Researcher: The target is SdhE, an FAD assembly factor from Gammaproteobacteria, and the binder is a nanobody.

Target sequence: MMTASDNRRARLLWQCRRGMRELDLMLLAYVDSRYHELDAAGVQRLEQLLEYPDQVLLEVLMGRQPPADPALAELARAIRAAAGSHDG

Starting nanobody: EVQLVESGGGLVQPGRSLTLSCAASGFVVKYDIMGWYRQAPGKQRELVAAILIDATDYADSVKGRFTISRDNAKNSIYLQMNSLRPEDTALYYCARRLYLYRPDEFPYWGQGTQVTVSS

Modelled complex:
């Protein structure tokens, strides 16, 4: 059974598939493991981040082009940190 | 080597149920878009159901009757088909996609399993 919160998470999961393997894996792993920890503002920031074009988003998540918005920059670092524990 | 092996098709009467299975090897199904497609004679292949992690999407014609699911331990996806109708008759394919709604350059397909719904 899908609720409004389930619909929002599902939409975000579909938005995480950009067709770039490393980008997709970072985004999907983060949403899969951390979505339940986010408050409403955190989810909104994730939605904002996912609106970036694919190449910009890759550069942001790789740490090469920090967003001007500090909240998005912090989110990008959190996504990298989750992937970095895997990259080790 | 990526491989997708479908099973579970058969001949059934209208109103009955079937469960299709797709065993995947060569990749982990969890983080890929996996789907069931079907092709009736003389028609184009159409999306039936898709899954990514626990996000699902269904064709309007099967909503409420079909359920896609995933078992990570078996690296498999399933299609539970309830209340089958003659118009569900088709060859059903398991697929791995990069995108749900955009063309993939390199989609992976199984060989298909036939479902025939006939009185």
């Amino acid at each position: 059974m899908m609720t409004a919160s389930d619909n929002r998470r599902a939409r975000l999961l579909w938005q995480c598939r950009r067709g770039m393997r490393e980008l997709d894996l970072m985004l999907l792993a983060y949403v899969d493991s951390r979505y339940h920890e986010l408050d409403a503002a955190g989810v909104q920031r994730l939605e904002q981040l996912l609106e970036y074009p694919d190449q910009v988003l890759l550069e942001v998540l790789m740490g090469r082009q920090p967003p001007a918005d500090p909240a998005l920059a912090e989110l990008a670092r959190a996504i990298r940190a989750a992937a970095g524990s895997h990259d080790g | 080597e990526v491989q997708l092996v479908e099973s579970g098709g058969g001949l059934v009467q209208p109103g009955r149920s079937l469960t299709l299975s797709c065993a995947a090897s060569g990749f982990v199904v969890k983080y890929d878009i996996m789907g069931w497609y079907r092709q009736a004679p003389g028609k184009q292949r159409e999306l039936v159901a898709a899954i990514l992690i626990d996000a699902t999407d269904y064709a309007d014609s099967v909503k409420g009757r079909f359920t896609i699911s995933r078992d990570n331990a078996k690296n498999s996806i399933y299609l539970q088909m309830n209340s089958l109708r003659p118009e569900d008759t088709a060859l059903y394919y398991c697929a791995r996609r990069l995108y749900l709604y955009r063309p993939d350059e390199f989609p992976y397909w199984g060989q298909g399993t036939q479902v025939t719904v006939s009185s």

What does the site look like?

Modeller: It is mostly helical. The target offers nonpolar Leu13, Trp14, Leu25 and Leu28, charged Arg9, Arg21, Asp24 and Asp32, and a loop running from Arg17 to Met20. Numbering is sequential along each chain, with no antibody scheme. All structures and binding outcomes here are computed, not measured.

Researcher: Each round is compared with the working design, the best so far. What happens with Tyr31 to Phe in the nanobody's CDR1, together with Asp54 to Tyr in CDR2?

Modeller: That pair scores far below the start. Tyr31's hydroxyl can hydrogen-bond to target Asp32, and Asp54 forms a salt bridge with target Arg9. The changes remove both groups, but the variant has no reliable modelled placement, and either could be responsible.

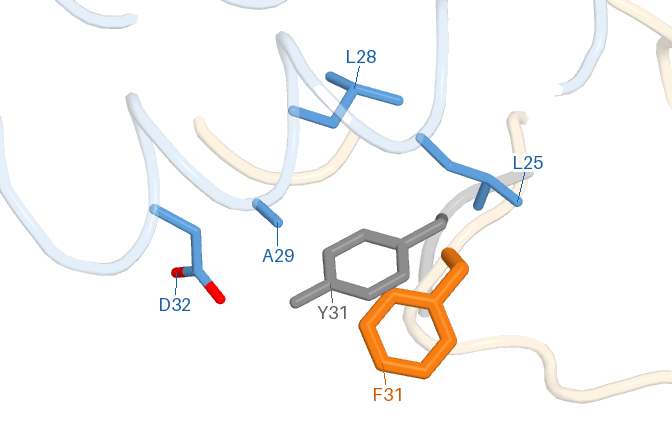
Tyr31 to Phe, overlaid on the earlier pose by target Leu25, Leu28, Ala29 and Asp32, with the old side chain gray, the new one orange and target residues blue. In every panel, a dashed line is a polar contact in that particular model; the discussion ignores those that don't recur across predictions.

Researcher: What about Ile33 to Phe, in CDR1?

Modeller: It is a much poorer predicted binder. Ile33 rests against target Trp14 and Arg17, while the Phe variant finds no convincing fit. Both side chains are nonpolar, so the ring's size or shape is the likely problem.

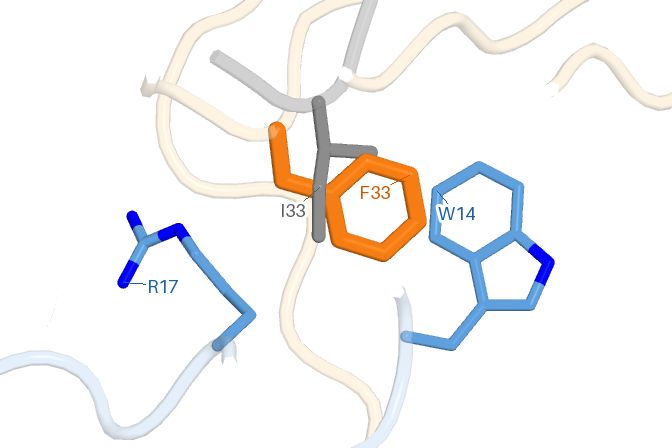
Ile33 to Phe beside target Trp14 and Arg17.

Researcher: And Ile51 to Trp, in CDR2?

Modeller: It scores below the working design. Ile51 only grazes target Trp14, and the variant's placement is uncertain, so the contacts don't explain the drop.

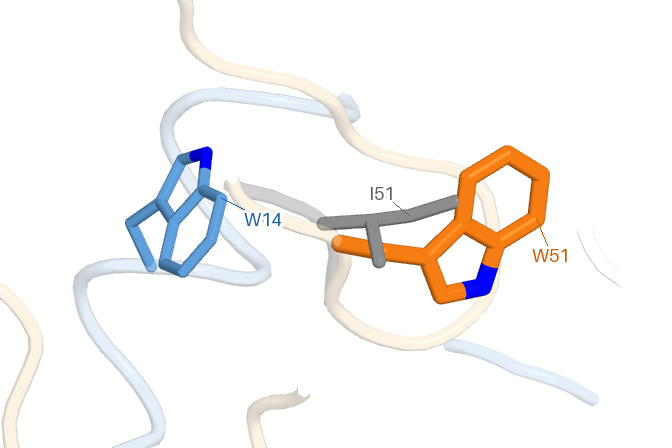
Ile51 to Trp near target Trp14.

Researcher: How does Ala55 to Leu in CDR2 fare with Leu100 to Tyr in CDR3?

Modeller: Together they are predicted to destabilize the complex greatly. Ala55 nestles against target Ala10, Leu13 and Trp14, and Leu100 also meets Trp14. No dependable arrangement emerges afterward. Extra bulk may crowd that helix, though this round can't say from which position.

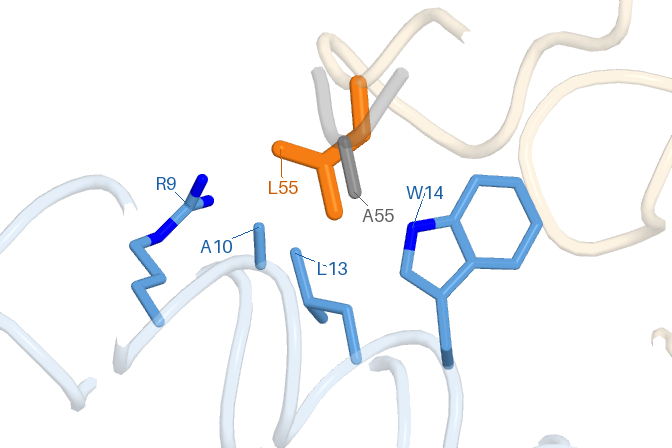
Ala55 to Leu by target Arg9, Ala10, Leu13 and Trp14.

Researcher: What does Leu52 to Val do in CDR2?

Modeller: That change scores far below the working design. Leu52 reaches target Leu13, Trp14, Arg17 and Leu28. Valine is shorter and branches nearer the backbone, so it probably can't span that patch, although its own contacts are unresolved.

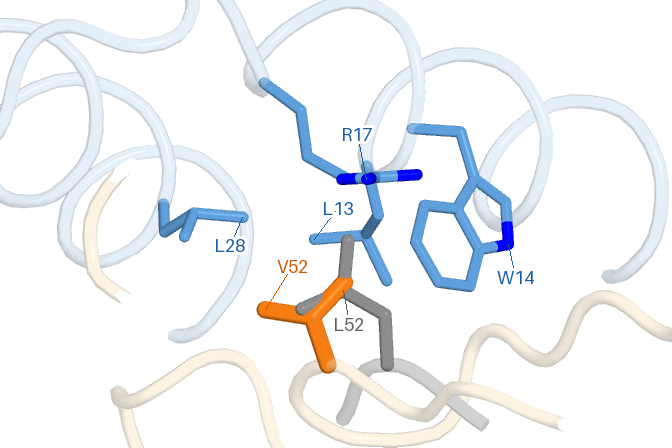
Leu52 to Val among target Leu13, Trp14, Arg17 and Leu28.

Researcher: Take the nanobody's Asp32 to Glu in CDR1, plus Ala50 to Val in CDR2.

Modeller: The pair scores about level with the working design and isn't kept. Glu32 preserves the salt bridge to target Arg17, and Val50 leans on target Trp14, which alanine only brushed. The nanobody's Tyr31 gains contact with target Ala29 but loses its backbone hydrogen bond to Arg17, so gains and losses may cancel.

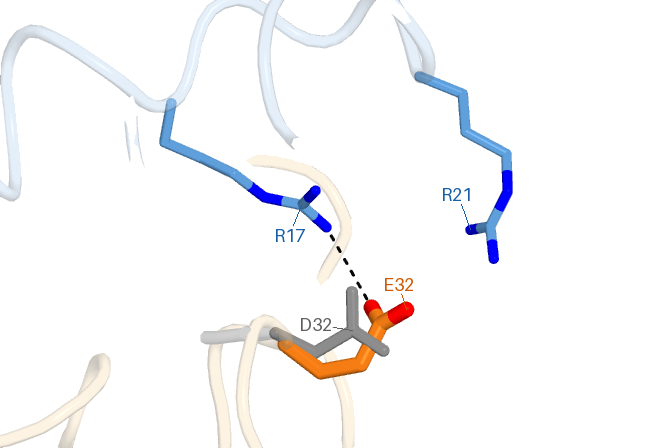
Nanobody Asp32 to Glu with target Arg17 and Arg21.

Researcher: What comes of Ile53 to Gln, in CDR2?

Modeller: A far poorer predicted binder. Ile53 lies against target Leu13, Leu28 and Asp32, whereas the variant can't be placed with confidence. A polar amide is presumably a poor partner for those leucines.

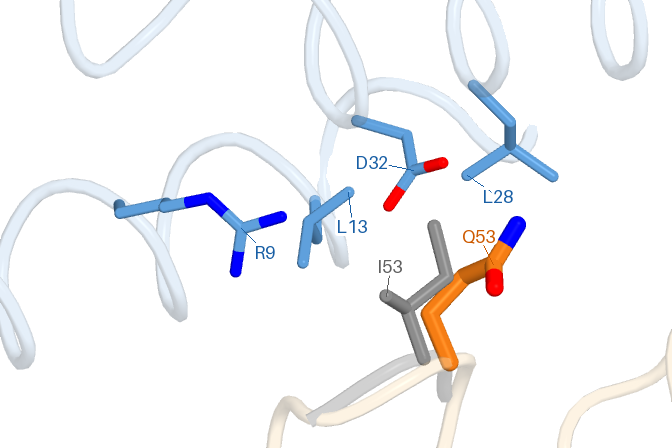
Ile53 to Gln near target Arg9, Leu13, Leu28 and Asp32.

Researcher: And Ala55 to Trp on its own?

Modeller: It is predicted to destabilize the complex severely, leaving no trustworthy pose. Alanine's methyl group sits right against target Ala10, Leu13 and Trp14, and the result suggests there is no room for an indole ring.

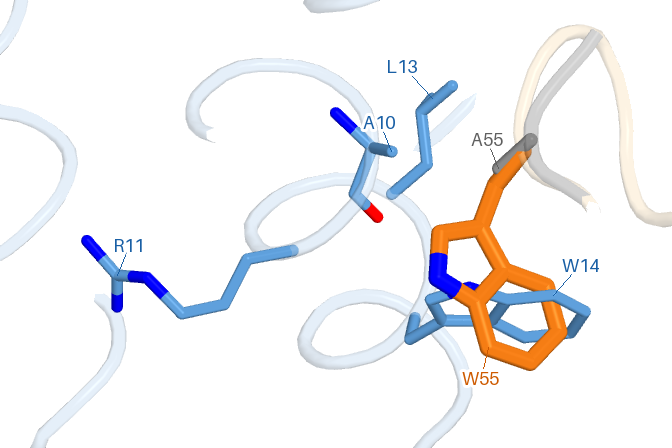
Ala55 to Trp, overlaid on the earlier pose by target Ala10, Arg11, Leu13 and Trp14.

Researcher: Suppose the nanobody takes both Asp32 to Trp and Leu52 to Trp.

Modeller: It then scores far below the working design. It gives up the charge that pairs with target Arg17 and puts a large ring where leucine fitted among target Leu13, Trp14 and Leu28. The new geometry is uncertain, and the two effects can't be separated.

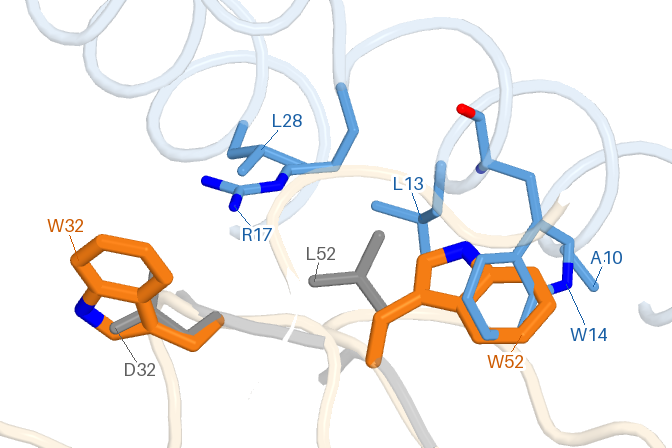
Nanobody Leu52 to Trp and Asp32 to Trp, overlaid on the earlier pose by target Ala10, Leu13, Trp14, Arg17 and Leu28.

Researcher: How about Leu100 to Gly with Tyr101 to His, both in CDR3?

Modeller: This is a far better predicted binder, and it becomes the working design. Leu100 lay against target Trp14, while Gly100 makes a backbone hydrogen bond to target Asp24. His101 skims target Arg17 and Gly19, where tyrosine had no consistent contact.

Other residues shift too. The nanobody's Tyr99 leaves target Gly19 to pack against and hydrogen-bond with Arg21, its Tyr31 reaches target Ala29, and its Asp32 loses the salt bridge to Arg17. Glycine's flexibility may let the loop settle differently, but neither change is tested alone.

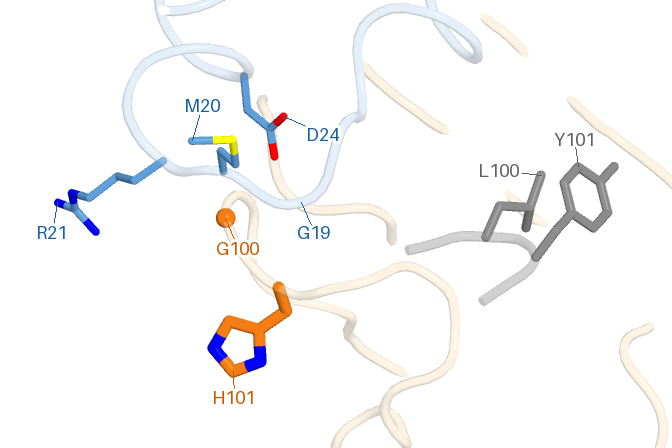
Leu100 to Gly and Tyr101 to His, with the old binder overlaid on the new pose by target Gly19, Met20, Arg21 and Asp24.

Researcher: On that background, what does Ala50 to Trp do in CDR2?

Modeller: It scores far below the working design. Ala50 only brushes target Trp14, and with tryptophan there is no clear docking position. Valine was tolerated in an earlier pair, so the space probably accepts modest growth but not this much.

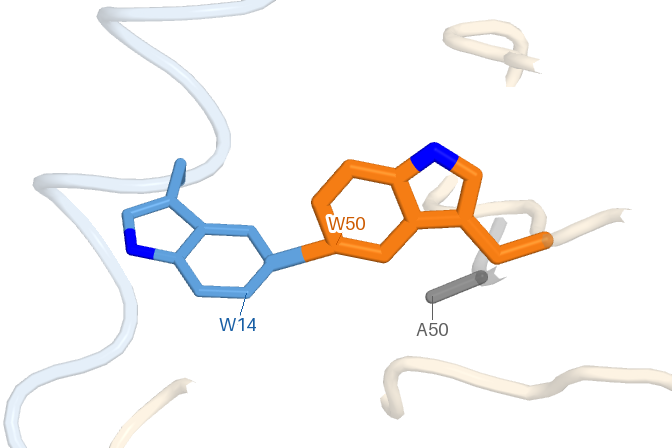
Ala50 to Trp beside target Trp14.

Researcher: And Arg97 to Ser, in CDR3?

Modeller: That change is predicted to stabilize the complex and is carried forward. Arg97 hardly met target Arg17, but Ser97 hydrogen-bonds to it through both backbone and side chain. The nanobody's His101 adds a backbone hydrogen bond to the same arginine, and Pro103 packs against it. Removing a long, positive neighbour plausibly lets the loop close around Arg17.

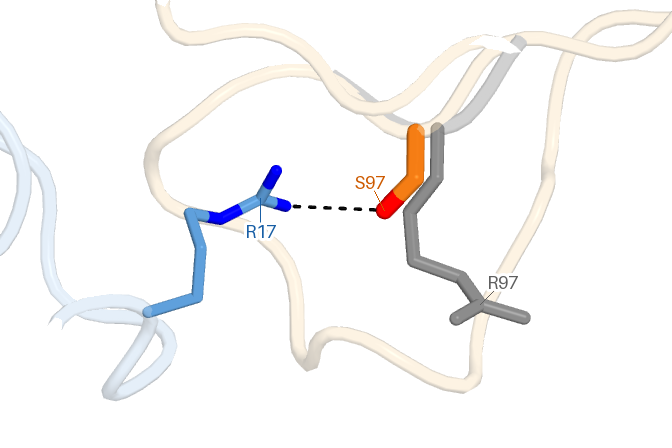
Arg97 to Ser with target Arg17.

Researcher: What follows from Ala55 to Phe together with Ser97 to Asp?

Modeller: The result is a much poorer predicted binder, with no settled pose. Phenylalanine may crowd target Ala10, Leu13 and Trp14, in keeping with the other large replacements for Ala55. Aspartate might suit target Arg17 by charge yet disturb serine's hydrogen bonds. Its separate effect is unknown.

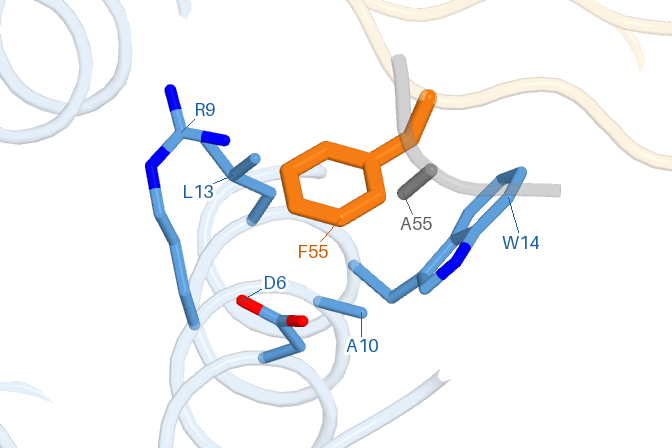
Ala55 to Phe by target Asp6, Arg9, Ala10, Leu13 and Trp14.

Researcher: How do Leu52 to Tyr in CDR2 and Arg102 to Glu in CDR3 fare?

Modeller: They are predicted to destabilize the complex sharply. Leu52 sits in the target's nonpolar patch, while Arg102 only skirts target Arg17 and Gly19. The new contacts can't be read reliably. Earlier rounds make the loss of leucine suspect, but the charge reversal could also contribute.

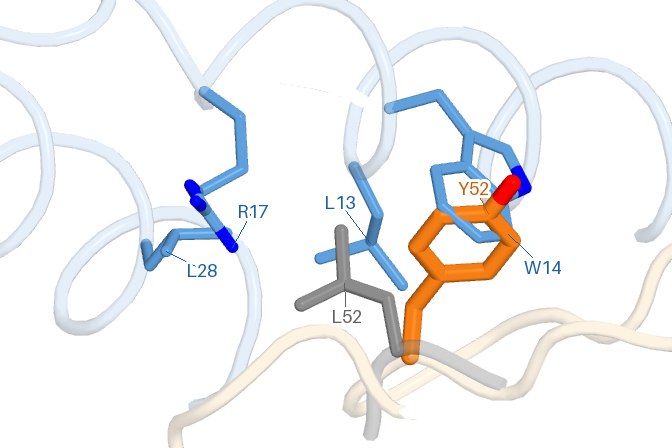
Leu52 to Tyr, overlaid on the earlier pose by target Leu13, Trp14, Arg17 and Leu28.

Researcher: What about Tyr99 to Val, in CDR3?

Modeller: It scores about the same, so tyrosine stays. Valine still packs against target Arg21, Asp24 and Leu25, without the hydrogen bond to Arg21, and the nanobody's Leu52 loses touch with target Arg17. Packing seems to matter more here than that hydrogen bond.

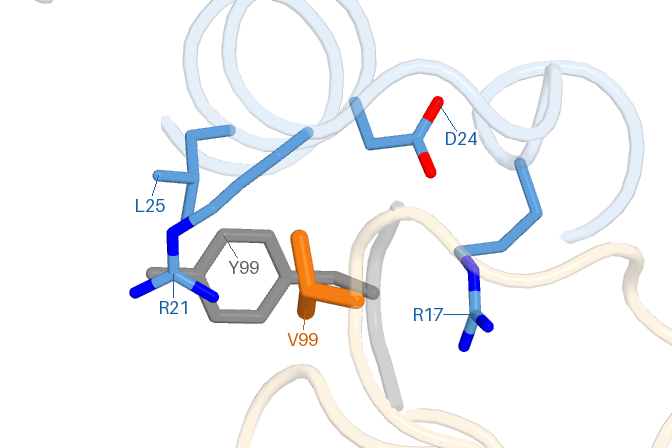
Tyr99 to Val among target Arg17, Arg21, Asp24 and Leu25.

Researcher: And next door, Leu98 to Pro?

Modeller: Proline scores above the working design and is kept. The backbone hydrogen bond to target Arg17 persists, and the nanobody's Leu52 stops packing against that arginine, so the contacts don't account for the gain. The ring may hold CDR3 in a suitable shape.

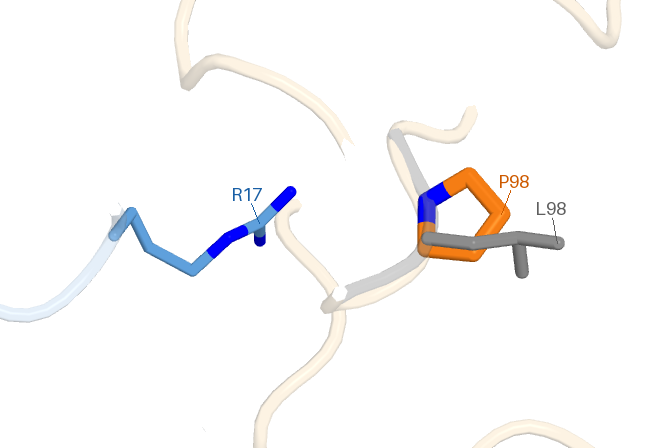
Leu98 to Pro beside target Arg17.

Researcher: What does Pro103 to Leu do, further along CDR3?

Modeller: Predicted binding is essentially unchanged, and the working design keeps proline. Pro103 rests on target Arg17, whereas leucine makes only glancing contact with target Trp14 and Arg17. That packing appears to be dispensable.

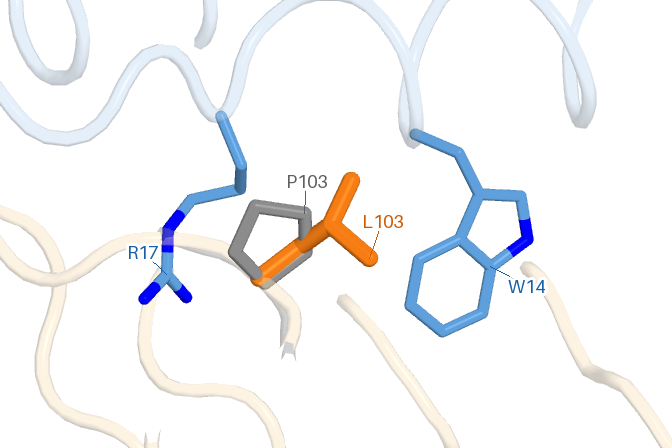
Pro103 to Leu near target Trp14 and Arg17.

Researcher: And Tyr31 to Arg, in CDR1?

Modeller: It is a poorer predicted binder and is set aside. Tyr31 lies against target Leu25, Leu28, Ala29 and His86, with a backbone hydrogen bond to Arg17. Of those, arginine retains only Ala29, while adding packing and a salt bridge with target Asp32.

The nanobody's Lys30 loses its own bridge to that aspartate, and Tyr99 trades packing on target Arg17 and Arg21 for Leu28. In effect, one salt bridge seems to replace another at the cost of broad aromatic packing.

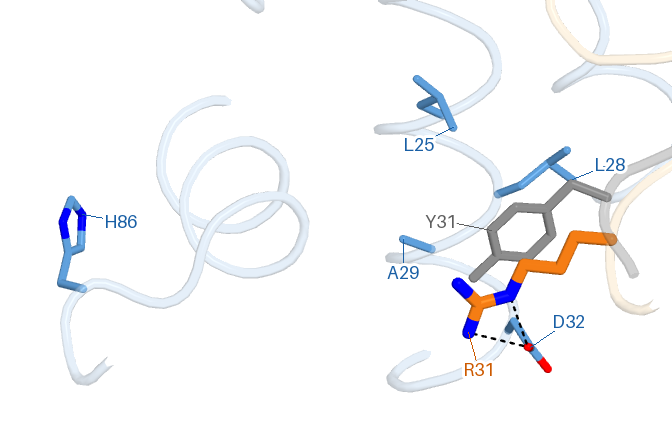
Tyr31 to Arg by target Leu25, Leu28, Ala29, Asp32 and His86.

Researcher: Which design is best overall?

Modeller: The one carrying Arg97 to Ser, Leu98 to Pro, Leu100 to Gly and Tyr101 to His. It scores far above the start, and its interface is predicted with confidence.

Final nanobody: EVQLVESGGGLVQPGRSLTLSCAASGFVVKYDIMGWYRQAPGKQRELVAAILIDATDYADSVKGRFTISRDNAKNSIYLQMNSLRPEDTALYYCARSPYGHRPDEFPYWGQGTQVTVSS

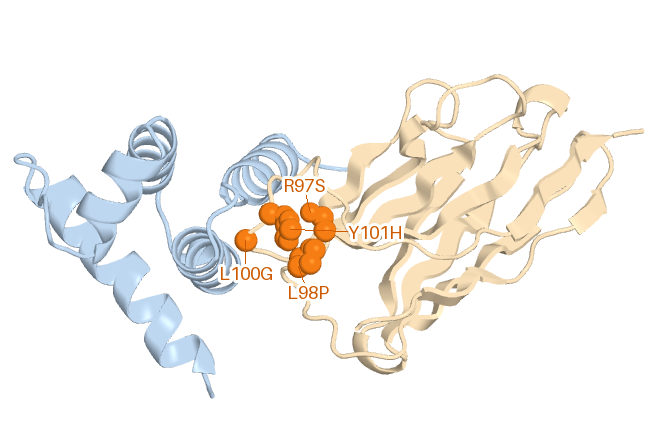
The whole final complex, with the target pale blue, the binder pale orange and side chains that differ from the start as orange spheres.

Researcher: So what does this target want from a binder?

Modeller: The predictions favor closely sized nonpolar side chains over target Leu13, Trp14 and Leu28: the nanobody's Ile33, Leu52 and Ile53, with a small Ala55. Aromatic Tyr31 extends that packing to target Leu25. Lys30 and Asp54 pair with target Asp32 and Arg9, though neither bridge is tested in isolation.

In CDR3, they favor backbone hydrogen bonds to target Arg17 and Asp24, supplied by a small polar Ser97, Pro98, and Gly100 together with His101. Positions 99 and 103 look more forgiving, accepting valine and leucine respectively.

They disfavor large rings at nanobody positions 33, 50, 51 and 55, a shorter side chain at 52, a polar amide at 53, and arginine at 31 or 97.